# Nanobody variants against a bacterial DUF669 domain-containing protein

Target, a bacterial DUF669 domain-containing protein: MNVRAVFPSPWISCDDLGNRKFELVIKAVTVEQVHDRQTNQKVNKMVVSFAEAKKRFIVNKTQAFALAALCGSDETEQWIGKRIALRAGKAHNGKPTIVVEAAAVQAPAVHLDNGESAQ

Starting nanobody, numbered sequentially: QVQLVESGGGLVQTGGSLRLSCAASGRTFSRYDMGWFRQAPGKEREFVSSIDFSGSDTFYANSVKGRFTISRDNAKNTVYLQMNSLKAEDTAVYYCAALTSTILLGIKRSAYDYWGQGTQVTVSS

In silico complex, binder last:
Amino acid sequence: MNVRAVFPSPWISCDDLGNRKFELVIKAVTVEQVHDRQTNQKVNKMVVSFAEAKKRFIVNKTQAFALAALCGSDETEQWIGKRIALRAGKAHNGKPTIVVEAAAVQAPAVHLDNGESAQ
Amino acid sequence: QVQLVESGGGLVQTGGSLRLSCAASGRTFSRYDMGWFRQAPGKEREFVSSIDFSGSDTFYANSVKGRFTISRDNAKNTVYLQMNSLKAEDTAVYYCAALTSTILLGIKRSAYDYWGQGTQVTVSS
């Protein structure tokens, strides 16, 4: 039995990615208060949502700077509509981490409202 | 690995109803999000409806909202599409599809990993 299938998270994890690379279009970038299990406190986190995904991405500092470089701007408003890739990787200490990479092809904006446009 | 077989298609008058079924093989059906797509002659295969693995979340193309209802029975490894108030433009081959990713929304054809052979629905006046 896979416990993650029983207790689904709203956040993208390395287990969700498996050994695949997912190319996704950034739909929104927000700063949200999220419960931190280790400190038992609410902390502000950068969150990225994607047009093609039902889960959202909590972004750490390394990933935020990678997104800025890939999207060509430190201004998160400029990231909306850009296509990037996510894959599972390993940090220096061997712990799982999400790696943000360039997409192979930049795609037009994708909308979840199926009355407007589709890729 | 999963095999999908659609059934329930046929000829029906405008305003009528049909219920499509999709039988899935394999023990992991209850882990997959499921979808229905359709393809009219000369057109691209388009999204109709999807339902998540638990049956809690459903999505519909705007053209079918209020007329079609997707459902699933995980005990029978079956997904259904109840089609009411049928119109001529609903005429198409209807395909069942399975989505294995836990990340992707099931609204795009490219998200789906397994496909059935399709069942013809013809709506006549």

All structures and effects described here were predicted by computation, and none was measured experimentally.

## Leucine 104 to methionine, leucine 105 to valine

With these two mutations in the nanobody's CDR3, the modelled interface deteriorated relative to the starting design, which remained the reference. Met104 kept leucine's contacts with target Phe22 and Glu52 and also reached Leu24. Val105 still lay against the target's Glu52–Lys54 loop, with a backbone hydrogen bond to Glu52. The nanobody moved, but the contacts did not explain the decline.

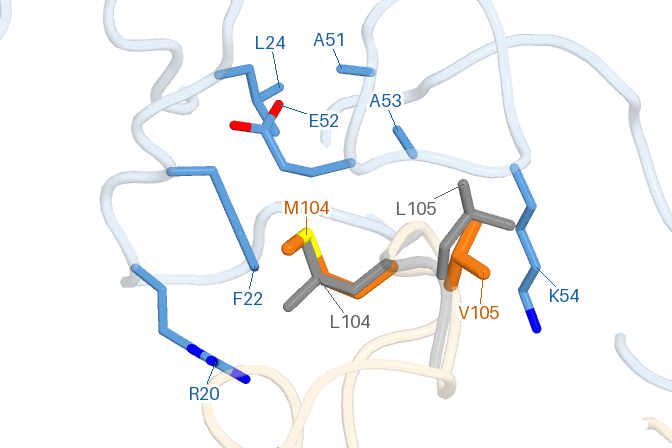
Leucine 104 to methionine and leucine 105 to valine near target Phe22, Leu24 and Glu52, with old side chains gray, new ones orange and target residues blue. The close-ups each come from a single predicted structure, whose polar contacts are dashed; the description keeps to bonds found in a majority of the models.

## Threonine 102 to lysine, isoleucine 103 to glutamate

This CDR3 variant ranked far worse and gave no reliable complex. In the reference, Thr102 hydrogen-bonded to target Asp16, while Ile103 rested against Ile12, Asp16, Leu17 and Phe22. A charge in that largely hydrophobic patch was probably costly, although either mutation could have been responsible.

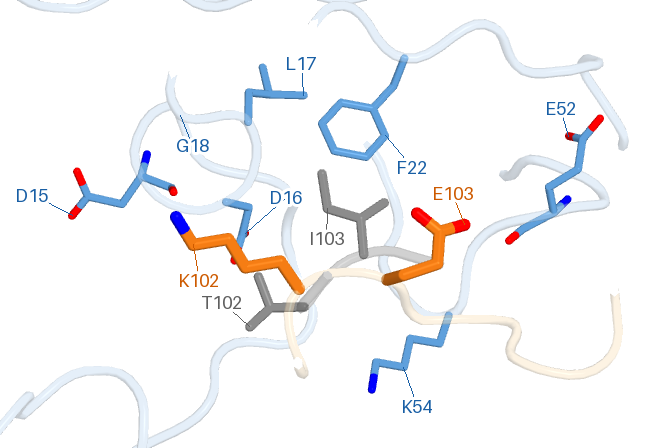
Threonine 102 to lysine and isoleucine 103 to glutamate, overlaid on the reference pose near target Asp16, Leu17 and Phe22.

## Threonine 102 to histidine, leucine 104 to lysine

By the model, this variant was less likely to bind. His102 lost the hydrogen bond to target Asp16, and Lys104 only grazed Phe22 and Glu52, where leucine had fitted closely. As the nanobody repositioned, its Ile103 reached target Leu24 and its Lys108 formed a salt bridge with Glu52, apparently too little to compensate.

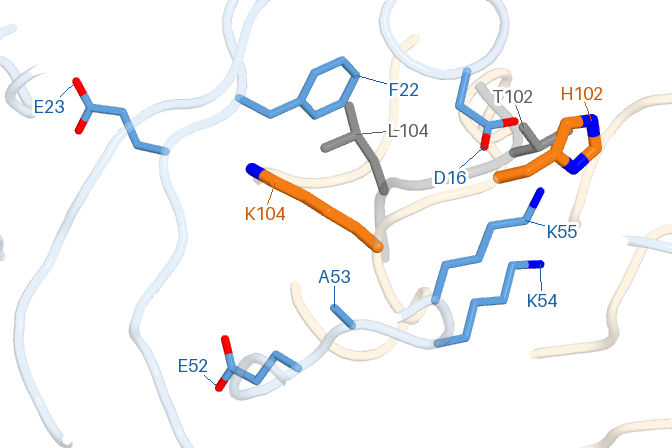
Threonine 102 to histidine and leucine 104 to lysine beside target Asp16, Phe22 and Glu52.

## Isoleucine 103 to leucine, leucine 105 to glutamate

The ranking hardly changed, and the reference was retained. Leu103 kept target Ile12, Phe22 and the backbone hydrogen bond to Lys54, while exchanging Asp16 and Leu17 for Ala53. Glu105 reproduced leucine's contacts with the Glu52–Lys54 loop. Position 105 may have tolerated a charge because its hydrogen bond came from the backbone.

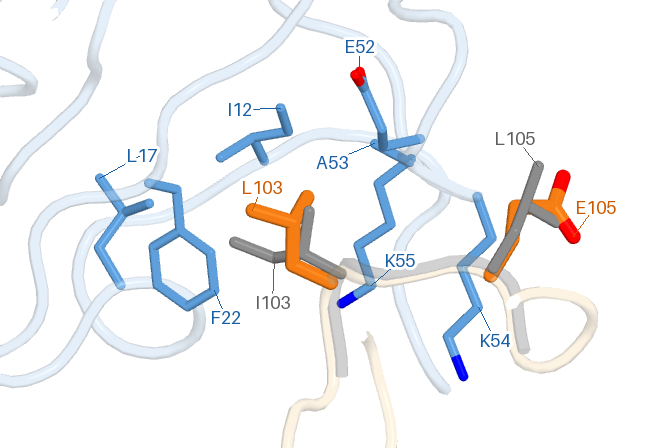
Isoleucine 103 to leucine and leucine 105 to glutamate with target Ile12, Phe22 and Glu52 to Lys54.

## Leucine 104 to valine, lysine 108 to histidine

The modelled interface deteriorated with this CDR3 pair. Val104 made only slight contact with target Phe22 and Glu52, suggesting that it was too short to replace leucine. The binding position altered: His108 hydrogen-bonded to target Glu52, which lysine had merely brushed, and nanobody Ile107 also settled against that glutamate, without rescuing the variant.

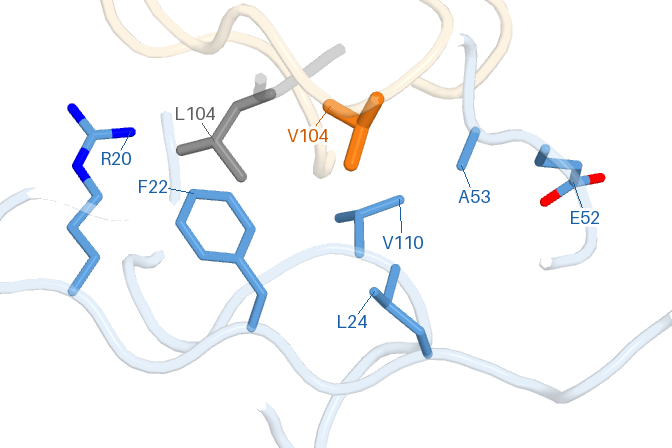
Leucine 104 to valine near target Phe22, Leu24 and Glu52.

## Isoleucine 103 to lysine, aspartate 113 to phenylalanine

These CDR3 mutations left the nanobody much less likely to bind, by the model, which could not place it dependably. Asp113 had only skimmed target Arg20, whereas Ile103 had been central to the hydrophobic contact. Lys103 was therefore the likelier cause, though it was not tested alone.

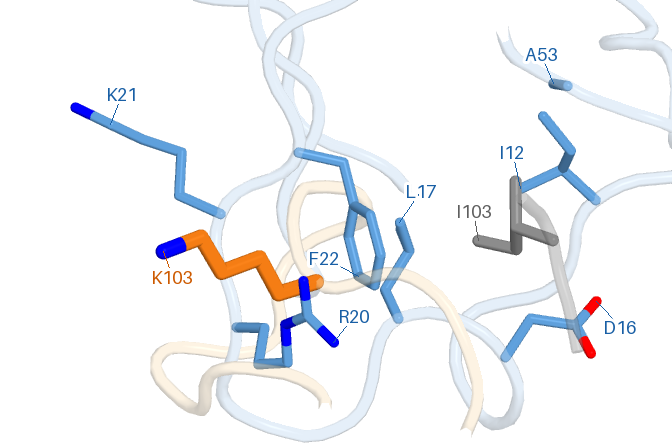
Isoleucine 103 to lysine, overlaid on the reference pose among target Ile12, Leu17 and Phe22.

## Isoleucine 103 to leucine, lysine 108 to glycine

This variant ranked level with the reference and was not carried forward. Leu103 again met target Ile12, Phe22 and Ala53 and kept its backbone bond to Lys54. Gly108 gave up lysine's faint contact with target Glu52, which seemed to have contributed little.

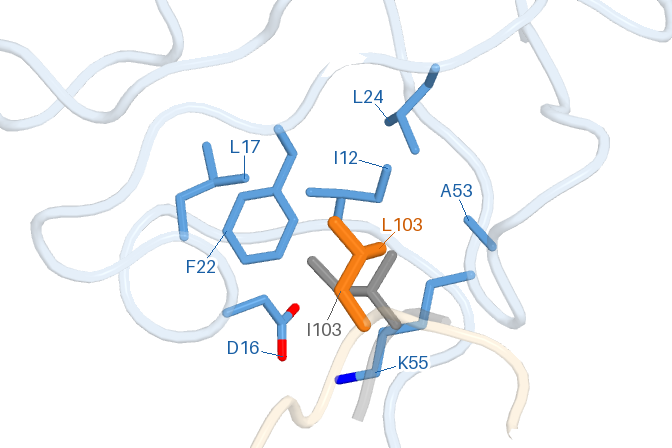
Isoleucine 103 to leucine surrounded by target Ile12, Phe22 and Ala53.

## Serine 101 to tyrosine, threonine 102 to aspartate

The outcome was a far worse ranking, with no trustworthy arrangement of the two proteins. In CDR3, the small Ser101 had sat against target Phe22, and Thr102 had bonded to Asp16. Tyrosine may have crowded the first site, and aspartate may have been repelled at the second.

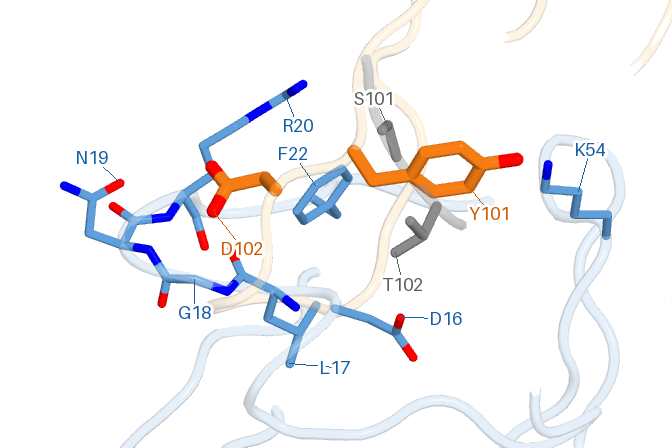
Serine 101 to tyrosine and threonine 102 to aspartate, overlaid on the reference pose near target Asp16 and Phe22.

## Isoleucine 103 to alanine, leucine 104 to phenylalanine

Predicted binding became much less likely, and no convincing complex emerged. Both original residues had leaned on target Phe22. Alanine removed most of the hydrophobic bulk at 103, and a rigid ring at 104 may have fitted poorly between target Phe22 and Glu52.

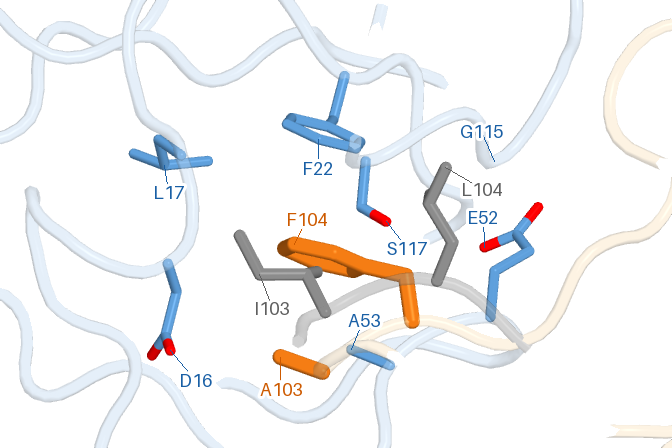
Isoleucine 103 to alanine and leucine 104 to phenylalanine near target Leu17, Phe22 and Glu52.

## Arginine 31 to asparagine, isoleucine 103 to phenylalanine

The modelled interface improved, and this variant became the reference. Phe103 kept all of isoleucine's contacts and added target Leu24, Ala53 and Lys55. In CDR1, Arg31 had lacked a stable partner, whereas Asn31 formed a backbone hydrogen bond to target Arg4.

The nanobody also shifted, bringing its CDR2 residue Phe53 against target Asn2 and Arg4, and its Thr102 against Arg4. Removing a positive charge near Arg4 may have eased this approach, but the two mutations' contributions could not be separated.

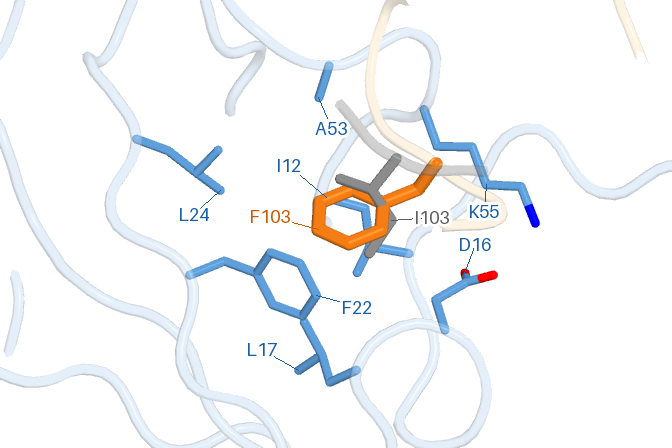
Isoleucine 103 to phenylalanine among target Ile12, Leu17, Phe22 and Leu24.

## Phenylalanine 103 to leucine, leucine 105 to lysine

This variant ranked better and replaced the reference, retaining Asn31. Leu103 touched less of the target than phenylalanine had, keeping Ile12, Phe22, Ala53 and the backbone bond to Lys54. Lys105 preserved leucine's loop contacts and added a hydrogen bond to the backbone of target Ala51. That bond may have outweighed both the nearby positive charge of target Lys27 and the loss of nanobody Thr102's contact with Arg4 as the complex readjusted, though neither mutation was isolated.

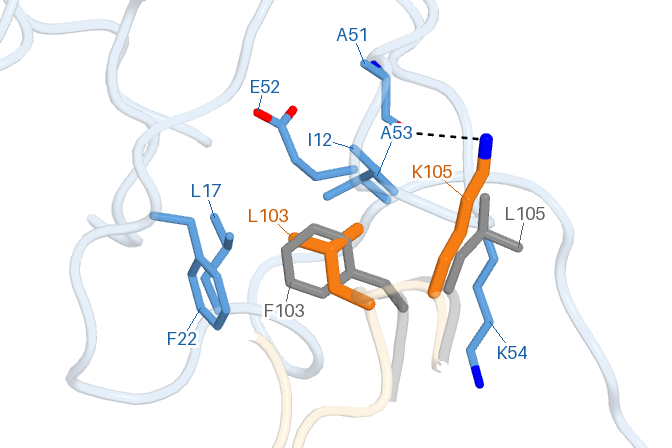
Phenylalanine 103 to leucine and leucine 105 to lysine with target Ile12, Phe22, Ala51 and Glu52.

## Phenylalanine 53 to glutamine, leucine 103 to isoleucine

The model judged this variant less likely to bind. Nanobody Phe53 had covered target Asn2, Arg4 and Ala5, but Gln53 only grazed Ala5. The nanobody moved, and its Asn31 lost the bond to Arg4. Ile103 recovered its original contacts. Since isoleucine and leucine had seemed interchangeable earlier, losing the aromatic ring was the more plausible cause.

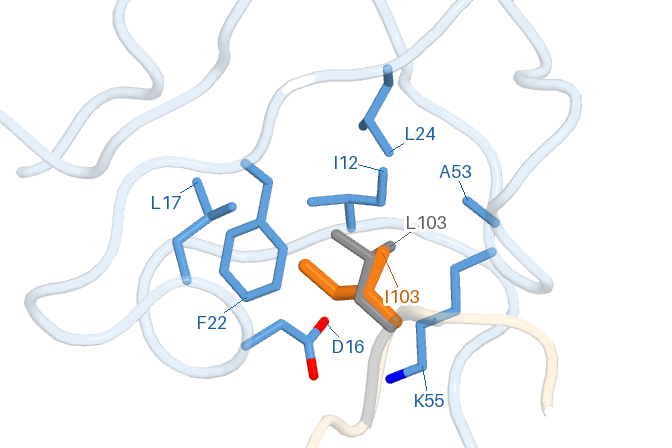
Leucine 103 to isoleucine beside target Ile12, Asp16, Leu17 and Phe22.

## Asparagine 31 to glycine, lysine 108 to arginine

The modelled interface was essentially as good as before, so the reference stood. Gly31 kept the backbone hydrogen bond to target Arg4, which evidently did not need asparagine's side chain. Arg108 formed a salt bridge with target Glu52, where lysine had made no lasting contact, but the pair brought no net benefit.

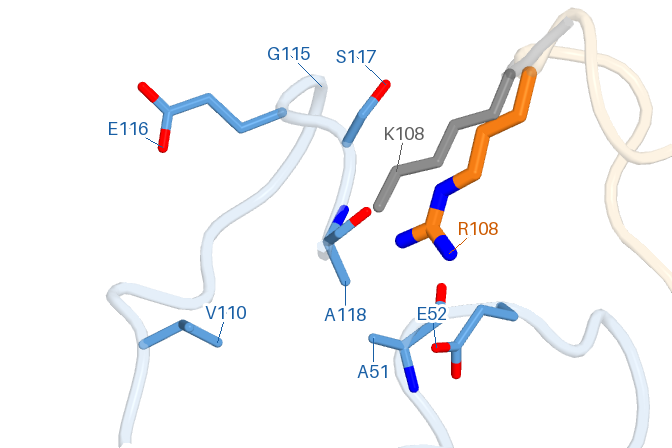
Lysine 108 to arginine near target Ala51 and Glu52.

## Leucine 103 to glutamine, leucine 104 to phenylalanine

Together these mutations ranked far worse and left the binding position unresolved. The two leucines had both contacted target Phe22. Glutamine brought a polar amide to the hydrophobic patch, and Phe104 again appeared alongside a disruptive change at 103, so its own effect remained uncertain.

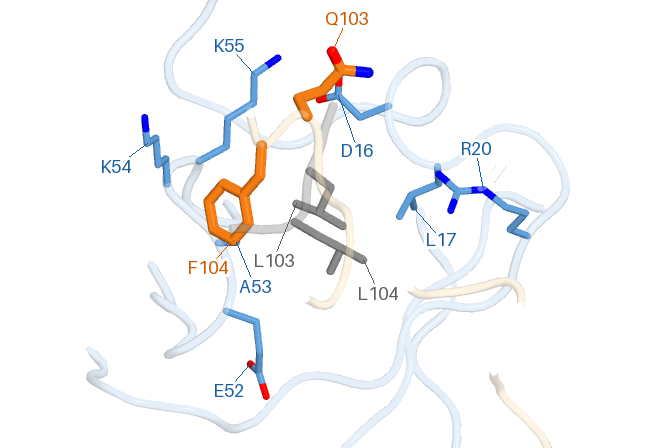
Leucine 103 to glutamine and leucine 104 to phenylalanine near target Leu17, Glu52 and Ala53.

## Phenylalanine 53 to tryptophan, threonine 102 to alanine

Here the modelled interface deteriorated sharply. Trp53 touched target Asn2, Arg4 and Ala5 just as phenylalanine had. Ala102, lacking a hydroxyl, lost the hydrogen bond to target Asp16. That loss was the clearest explanation, although a cost from the larger ring could not be excluded.

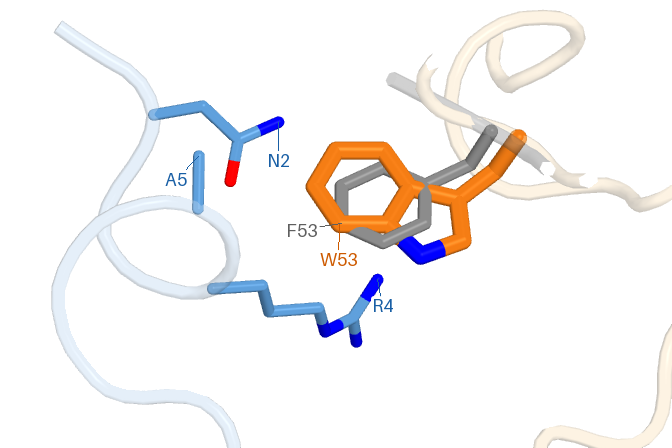
Phenylalanine 53 to tryptophan against target Asn2, Arg4 and Ala5.

## Aspartate 33 to glutamate, lysine 105 to leucine

The variant ranked far below the reference. In CDR1, Glu33 kept aspartate's salt bridge with target Lys54. Leu105 held the loop but lost lysine's bond to target Ala51, and nanobody Asn31 and Phe53 both lost contact with Arg4. Because Leu105 had served in earlier references, the longer Glu33 may have contributed by displacing its neighbours.

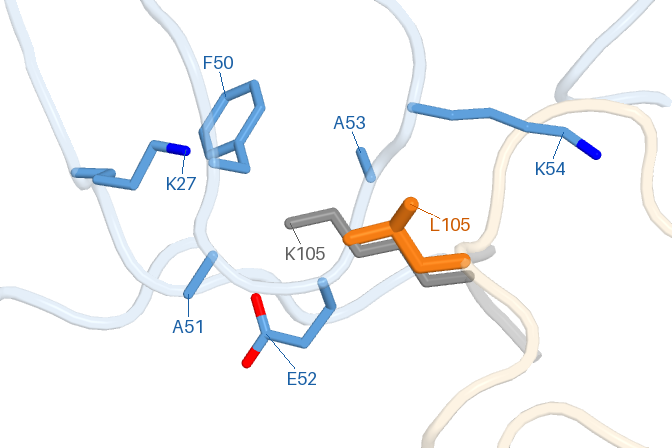
Lysine 105 to leucine near target Lys27, Ala51 and Glu52.

## Phenylalanine 53 to serine, threonine 102 to leucine

By the model, binding was far less likely, and no credible complex formed. Ser53 removed the ring that had lain over target Asn2, Arg4 and Ala5, while the side chain of Leu102 could not hydrogen-bond to Asp16. Both losses probably mattered.

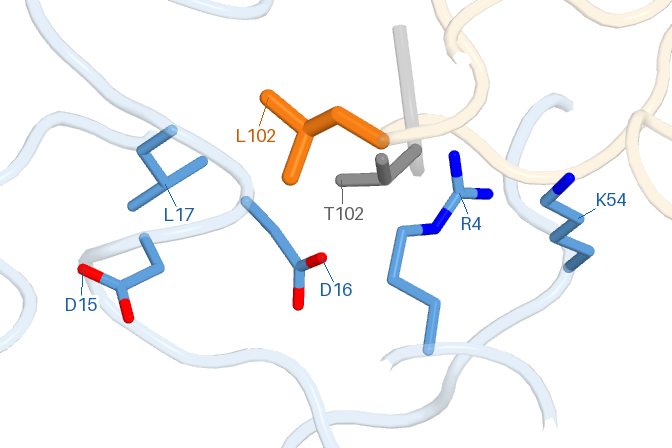
Threonine 102 to leucine, overlaid on the reference pose near target Arg4, Asp16 and Lys54.

## The final design and what the target wants

The best design carried arginine 31 to asparagine, isoleucine 103 to leucine and leucine 105 to lysine. It ranked better than the start, and its interface was predicted with confidence.

Final nanobody: QVQLVESGGGLVQTGGSLRLSCAASGRTFSNYDMGWFRQAPGKEREFVSSIDFSGSDTFYANSVKGRFTISRDNAKNTVYLQMNSLKAEDTAVYYCAALTSTLLKGIKRSAYDYWGQGTQVTVSS

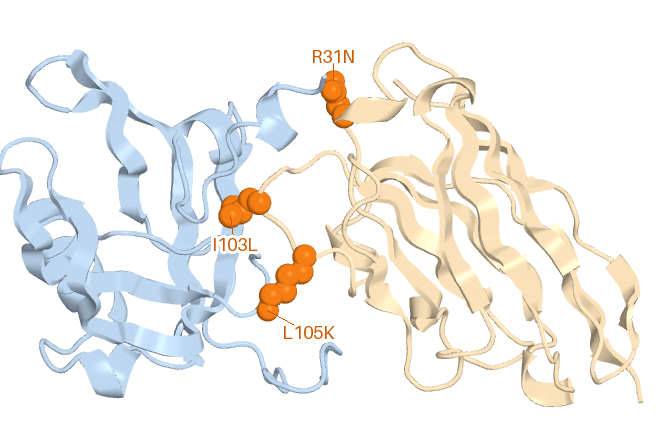
The final complex, with the target pale blue, the nanobody pale orange and the side chains that differ from the start as orange spheres.

The predictions favored a CDR3 that covered the hydrophobic patch around target Phe22 and made backbone hydrogen bonds to Glu52 and Lys54. Nanobody position 103 suited a substantial hydrophobic side chain: leucine, isoleucine or phenylalanine. Every variant that replaced Thr102, the partner of target Asp16, or Leu104, beside Phe22, ranked worse. Position 105 was more permissive, with lysine adding a bond to target Ala51.

Outside CDR3, the model favored nanobody Asp33 paired with target Lys54, Phe53 against target Asn2, Arg4 and Ala5, and asparagine or glycine at 31, bonding to Arg4 through the backbone.

Since mutations came in pairs, these preferences remained inferences. The predictions argued against charged, polar or very small residues at nanobody position 103, against polar replacements for Phe53 and, more tentatively, against enlarging Ser101 or Asp33. New contacts from position 108 to target Glu52 brought no evident gain.